A tyrosine on a β-strand of the target, a DUF3168 domain-containing protein, lies against the strands of a 91-residue minibinder, while the binder's first helix covers the adjoining surface. All structures and binding effects described here are predicted by computation, and none has been measured.

Target sequence: MNNLRETLQSLLKSIHPDIIVGEESISRVYFQYSSSKAIFPYIVYDLPNSFTDEEQEIFNLDMDIYDNQSDSTNLEQLTNLFWKKLHYYSYIDDNIQFTIYRENRLPPFDEDKRLKRRKLIFQLRYYDRGLNDE

Starting binder: HHIMFDELIPAKKMRTIMQSVLAIPDKDPDEDDFDDYIQILRDNGVDQKVIKEMREFKAKNPNAKEWFLIAPGVKAKVNGERAFKLVLRAQ

Backbone model:
Amino acid sequence: MNNLRETLQSLLKSIHPDIIVGEESISRVYFQYSSSKAIFPYIVYDLPNSFTDEEQEIFNLDMDIYDNQSDSTNLEQLTNLFWKKLHYYSYIDDNIQFTIYRENRLPPFDEDKRLKRRKLIFQLRYYDRGLNDE
Amino acid sequence: HHIMFDELIPAKKMRTIMQSVLAIPDKDPDEDDFDDYIQILRDNGVDQKVIKEMREFKAKNPNAKEWFLIAPGVKAKVNGERAFKLVLRAQ
Repeated sequence: MNNLRETLQSLLKSIHPDIIVGEESISRVYFQYSSSKAIFPYIVYDLPNSFTDEEQEIFNLDMDIYDNQSDSTNLEQLTNLFWKKLHYYSYIDDNIQFTIYRENRLPPFDEDKRLKRRKLIFQLRYYDRGLNDE
Repeated sequence: HHIMFDELIPAKKMRTIMQSVLAIPDKDPDEDDFDDYIQILRDNGVDQKVIKEMREFKAKNPNAKEWFLIAPGVKAKVNGERAFKLVLRAQ
């Protein structure tokens, strides 16, 4: 699990890189909870449930993308980027393997015009036992 | 609509391939990544037979708008290292 979280964090940051503020590099990708000081646009993702099928673990990957601009063009572009890049993505290293598939893209519901949210749901199929080479 | 290639690719090489796939620059909506996949596989020394089969599969799917290069889990080993097959999918 820790390896999956760290790897997934790095993957998502490769798609939505840190922003430089002054001389600091600040992440805009958060697991479960964002910072109260998060810089828009930012992503909050979670792996809320799983089940095991044979030797793989299958997760829902829930992703919320937030922005505060009145023009939603940049938010839509970032949402489309994740929707495109993660679909059928295969990750492999010495310890873990996973694949990601689109599951559902929810329609926007922005009651507060100052805070816009887009929700993406993926299925993530994970081999937790990549060290088991049988 | 997909094709799975018989060549088994060791995990270290496949990791390099998939990292390169992730790094493909974003394109205009009417462009796909097919030629990038070909170049990535060529750069990583994948058998020319696979590249030929990819081109034949593309020719058989002229209406496909999206192309995906996928490494599904395969329980195989090459020289003590996990090995994987490539899948090319058209949508």

Round 1 introduces R15Y, and predicted binding is reduced relative to the start. Arg15, in the binder's first helix, rests against target Asp93, whereas the tyrosine variant cannot be placed reliably. A positive side chain probably suits this acidic loop better than an aromatic ring.

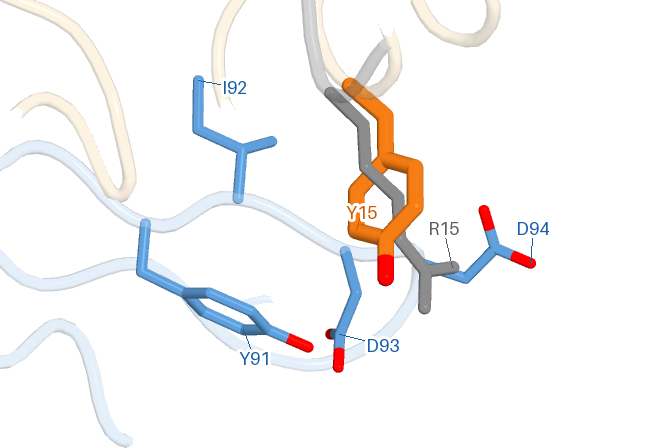
R15Y overlaid on the earlier pose, with the old side chain gray, the new one orange, and target Ile92, Asp93 and Asp94 blue. The close-ups each come from a single predicted structure, whose polar contacts are dashed; a bond that most other predictions lack is treated as absent in the text.

In round 2, P72L underperforms in silico. The binder's loop residue Pro72 only grazes target Gln97, so contacts do little to explain why the leucine variant's binding mode is uncertain.

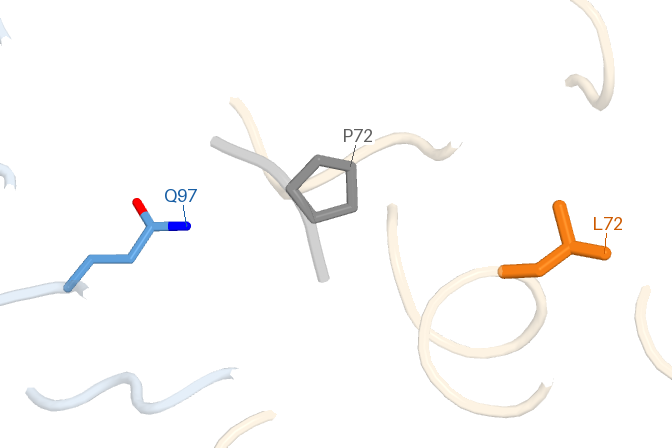
P72L overlaid on the earlier pose, beside target Gln97.

With D26V in round 3, the modelled interaction gets weaker. Asp26, in a binder loop, forms a salt bridge with target Lys84. Valine cannot supply that charge, which may matter here, although the variant yields no dependable complex to inspect.

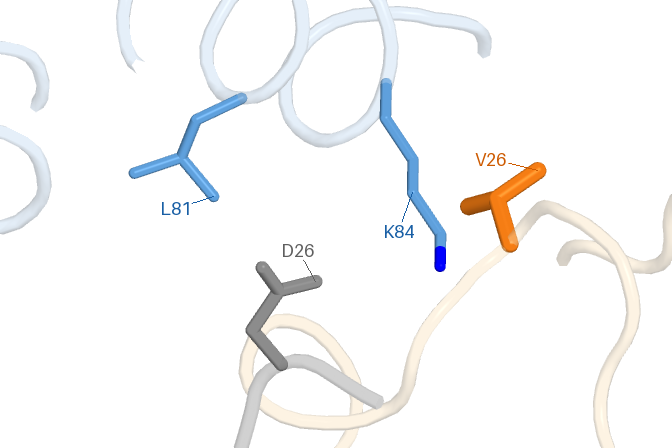
D26V superimposed on the earlier pose, near target Leu81 and Lys84.

Round 4's mutation, F68L, is expected to reduce affinity. Phe68, on the binder's second strand, lies against target His87 and Tyr88, and with leucine the binder's placement becomes doubtful. Hydrophobicity alone seems a poor substitute for a flat ring.

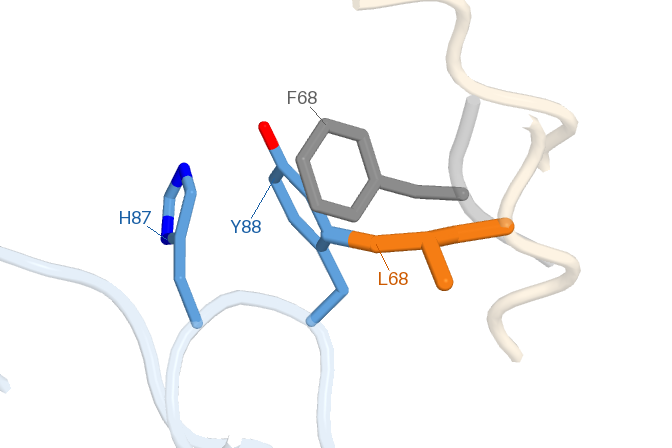
F68L with target His87 and Tyr88.

Round 5 tests M18T, which lowers predicted binding. Met18 reaches from the binder's first helix to target Ser90, while the variant has no well-defined arrangement. Threonine is shorter and less comfortable in a helix, and either property could contribute.

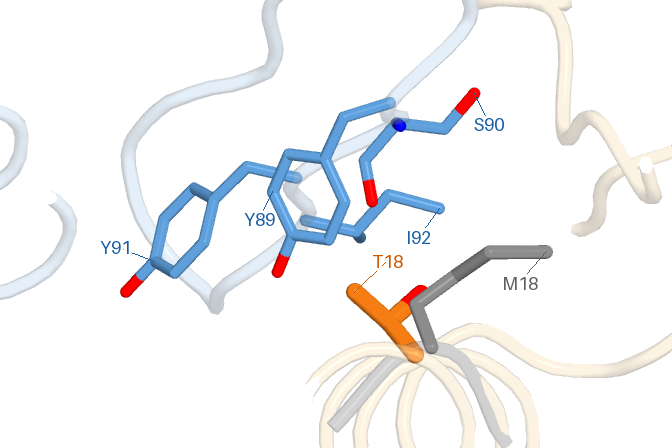
M18T laid over the earlier pose, with target Tyr89, Ser90 and Ile92.

F68S, in round 6, weakens the modelled interaction. Serine removes the binder ring that meets target His87 and Tyr88, and the resulting complex is uncertain. Together with the leucine result, this suggests a need for a broad aromatic surface.

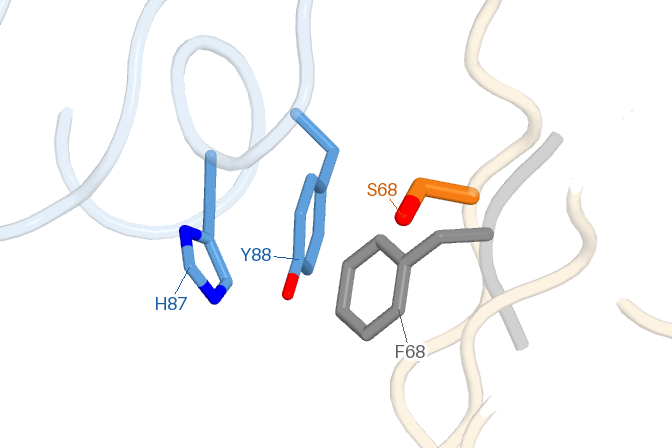
F68S beside target His87 and Tyr88.

Round 7 brings G73P, and predicted binding is improved. Binder Gly73 merely brushes target Gln97 and Tyr127, whereas proline settles against Gln97, plausibly stiffening its loop as well. The gain comes despite binder Arg82 approaching the similarly charged target Arg129. This variant replaces the start as the incumbent, the best design so far.

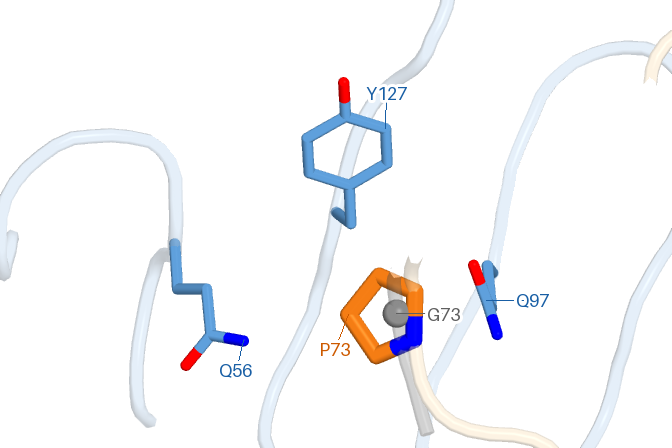
G73P among target Gln56, Gln97 and Tyr127.

In round 8, K75R leaves predicted binding essentially unchanged. Either side chain makes a salt bridge from this binder loop to target Glu55, so the charge appears to matter more than its shape. The incumbent keeps Lys75.

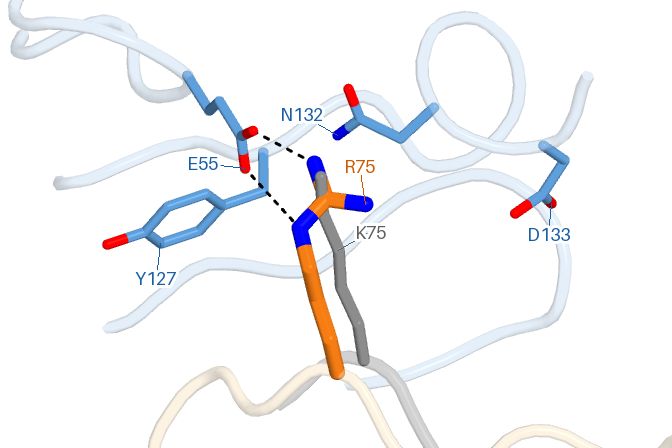
K75R with target Glu55, Tyr127, Asn132 and Asp133.

Round 9's I70S outperforms the incumbent in silico. On the binder's second strand, serine touches target Tyr88 as isoleucine does. Elsewhere, binder Asp33 takes over from Asp26 in pairing with target Lys84, and hydrogen bonds from binder Ala71 and Arg89 to target Gln97 and Tyr88, respectively, disappear. These exchanges do not clearly explain the gain, though a small polar residue may fit better. Ser70 is carried forward with Pro73.

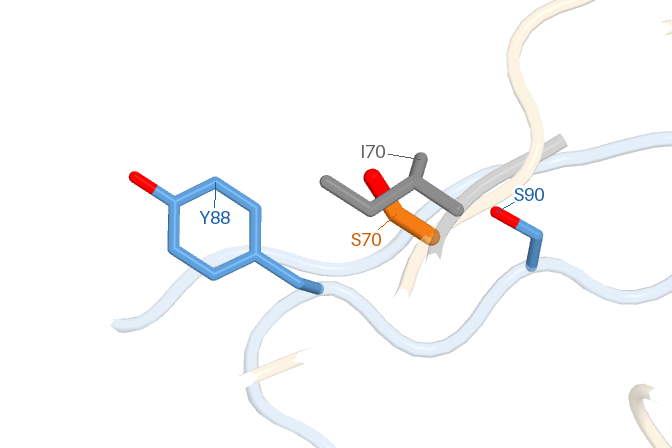
I70S next to target Tyr88 and Ser90.

With Q91Y in round 10, the modelled interaction gets much weaker. Gln91, on the binder's fifth strand, hydrogen-bonds to target His87 in the incumbent, but the tyrosine variant has no trustworthy placement. A bulky ring probably cannot reproduce the amide's bonding geometry.

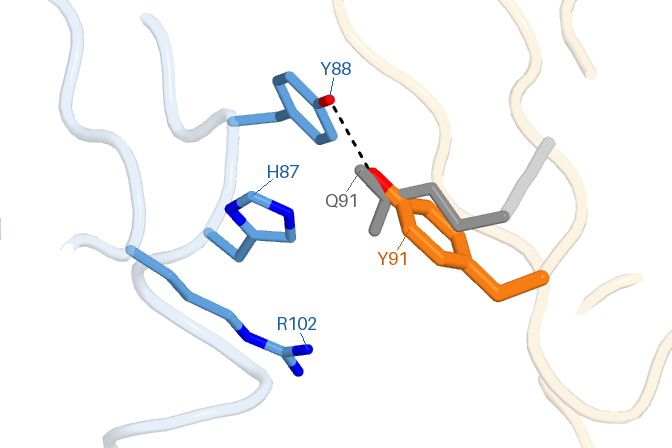
Q91Y with target His87, Tyr88 and Arg102.

Round 11 makes E66G, and predicted binding falls sharply. Glu66, on the binder's second strand, forms a salt bridge with target Arg102, and the glycine variant's position on the target is unresolved. Losing the charge and loosening the strand are both plausible causes.

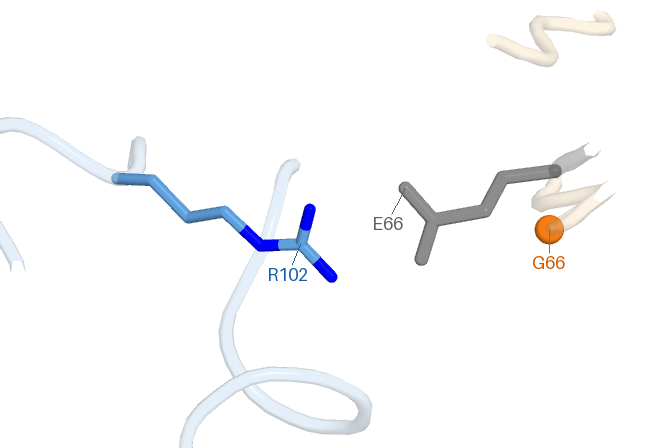
E66G opposite target Arg102.

R89Y, in round 12, is expected to enhance affinity greatly. Both arginine and tyrosine lean from the binder's fifth strand onto target Tyr88. With tyrosine, binder Ser70 gains hydrogen bonds to the target's Tyr88 backbone and Ser90, and binder Gln91 adds a hydrogen bond to Tyr88. Contact between the rings may seat the strands so that these polar groups align. The mutation joins the incumbent.

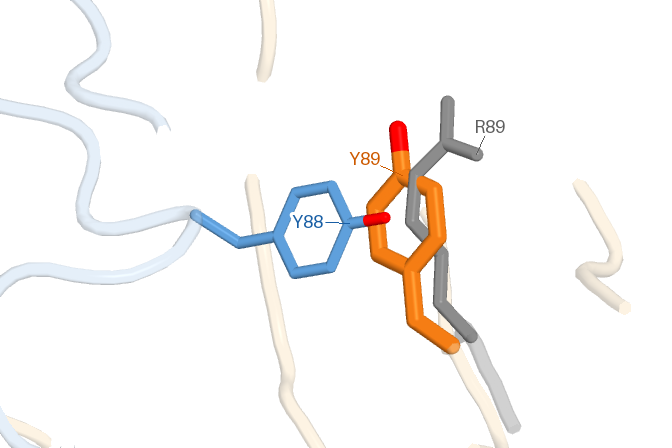
R89Y alongside target Tyr88.

In round 13, P72E performs about level with the incumbent in silico. Binder Pro72 now skims target Ser90, Thr99 and Tyr101, while glutamate finds no lasting partner, and binder Arg82 loses its hydrogen bond to target Gln97. Proline stays, but seems dispensable in this background, despite leucine's poorer showing in the starting design.

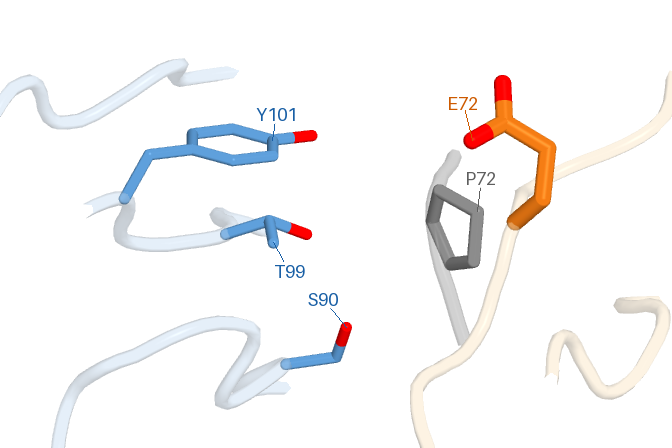
P72E near target Ser90, Thr99 and Tyr101.

Round 14 tries D26P, with no appreciable change in predicted binding. Old and new binder residues both touch target Leu81. Because binder Asp33 now pairs with target Lys84, the charge on Asp26 may matter less than in round 3. The mutation is not retained.

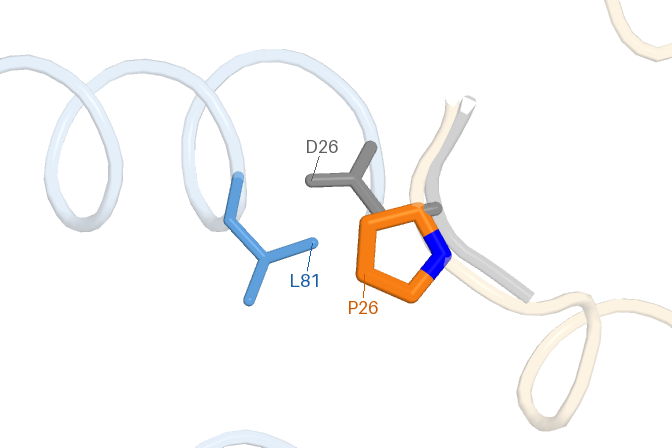
D26P beside target Leu81.

S70Y, in round 15, underperforms by a wide margin in silico. Tyrosine still contacts target Tyr88 but lacks serine's hydrogen bonds to that residue's backbone and to target Ser90. Binder Arg15, Arg82 and Gln91 also lose hydrogen bonds, and new contacts, including a restored salt bridge from binder Asp26 to target Lys84, do not compensate. Since serine also beats isoleucine, bulk here probably disturbs the close fit of the strands.

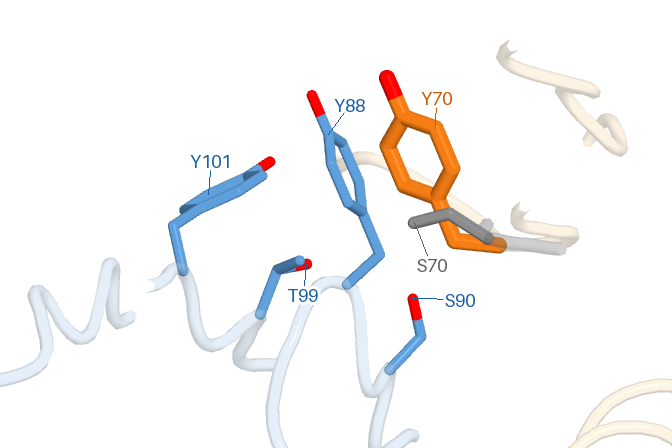
S70Y with target Tyr88, Ser90, Thr99 and Tyr101.

Round 16 substitutes Q91L, and predicted binding is reduced. The binder's glutamine hydrogen-bonds to target His87 and Tyr88, whereas leucine makes only glancing contact with them and with target Arg102. As with tyrosine at this position, the missing amide is a likely cause.

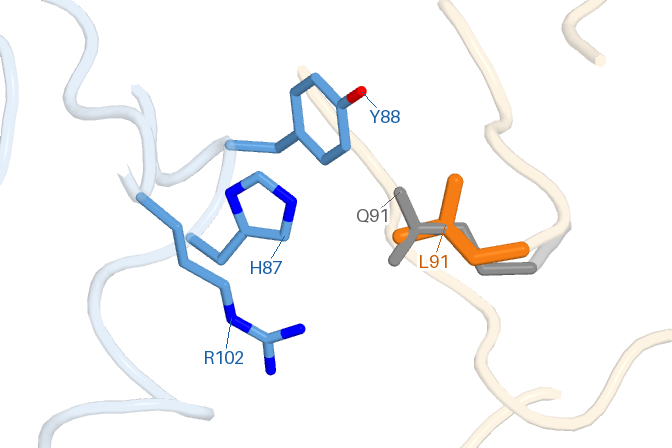
Q91L near target His87, Tyr88 and Arg102.

With I24Y in round 17, the modelled interaction gets weaker. This binder loop position keeps its backbone hydrogen bond to target Lys85 with either side chain, so the contacts leave the decline unexplained. Ile24 stays.

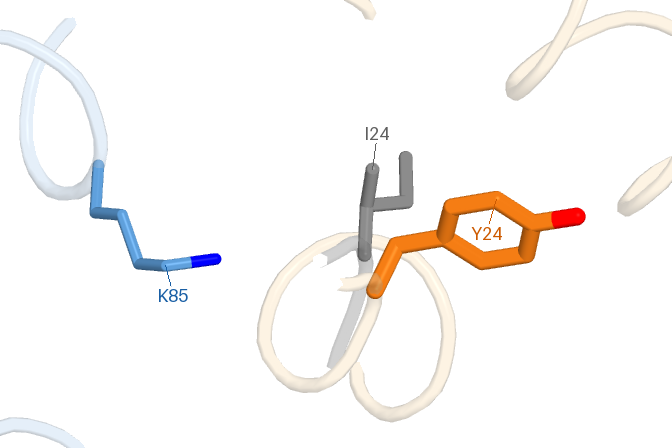
I24Y next to target Lys85.

The best design overall is G73P/I70S/R89Y, with far stronger predicted binding than the start and a confidently modelled interface.

Final binder: HHIMFDELIPAKKMRTIMQSVLAIPDKDPDEDDFDDYIQILRDNGVDQKVIKEMREFKAKNPNAKEWFLSAPPVKAKVNGERAFKLVLYAQ

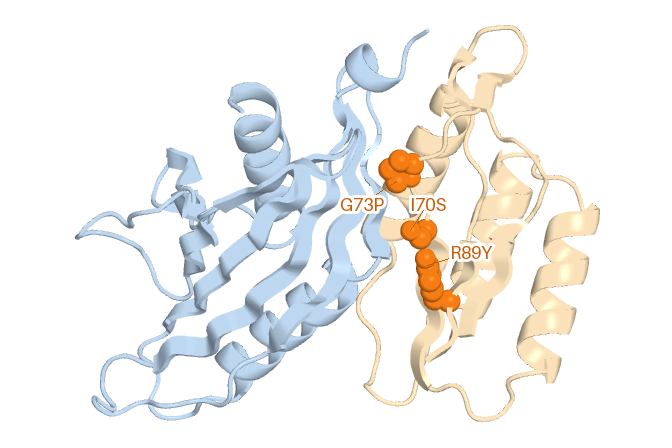
The whole final complex, with the target pale blue, the binder pale orange, and the G73P/I70S/R89Y side chains as orange spheres.

The predictions favor a binder that surrounds target Tyr88 with aromatic rings and well-placed polar groups. On the binder, that means phenylalanine at 68, tyrosine at 89, a small hydrogen-bonding serine at 70, and glutamine at 91 to reach target His87 and Tyr88. Proline is preferred to glycine at loop position 73. Along the binder's first helix, Met18 meets target Tyr89 and Ser90, while Met14 and Leu22, neither varied here, cover target Ile92 and the patch around Leu11 and Ile15.

Around this core, the models favor complementary charges: binder Glu66 for target Arg102, an aspartate within reach of target Lys84, binder Arg15 beside target Asp93, and lysine or arginine at binder position 75 for target Glu55. They disfavor bulk at binder position 70, loss of the ring at 68 or the amide at 91, glycine at 66, threonine at 18, and tyrosine at 15 or 24. Binder positions 26 and 72 accept proline and glutamate, respectively, in the final background, but valine at 26 and leucine at 72 each reduce predicted binding in the starting one.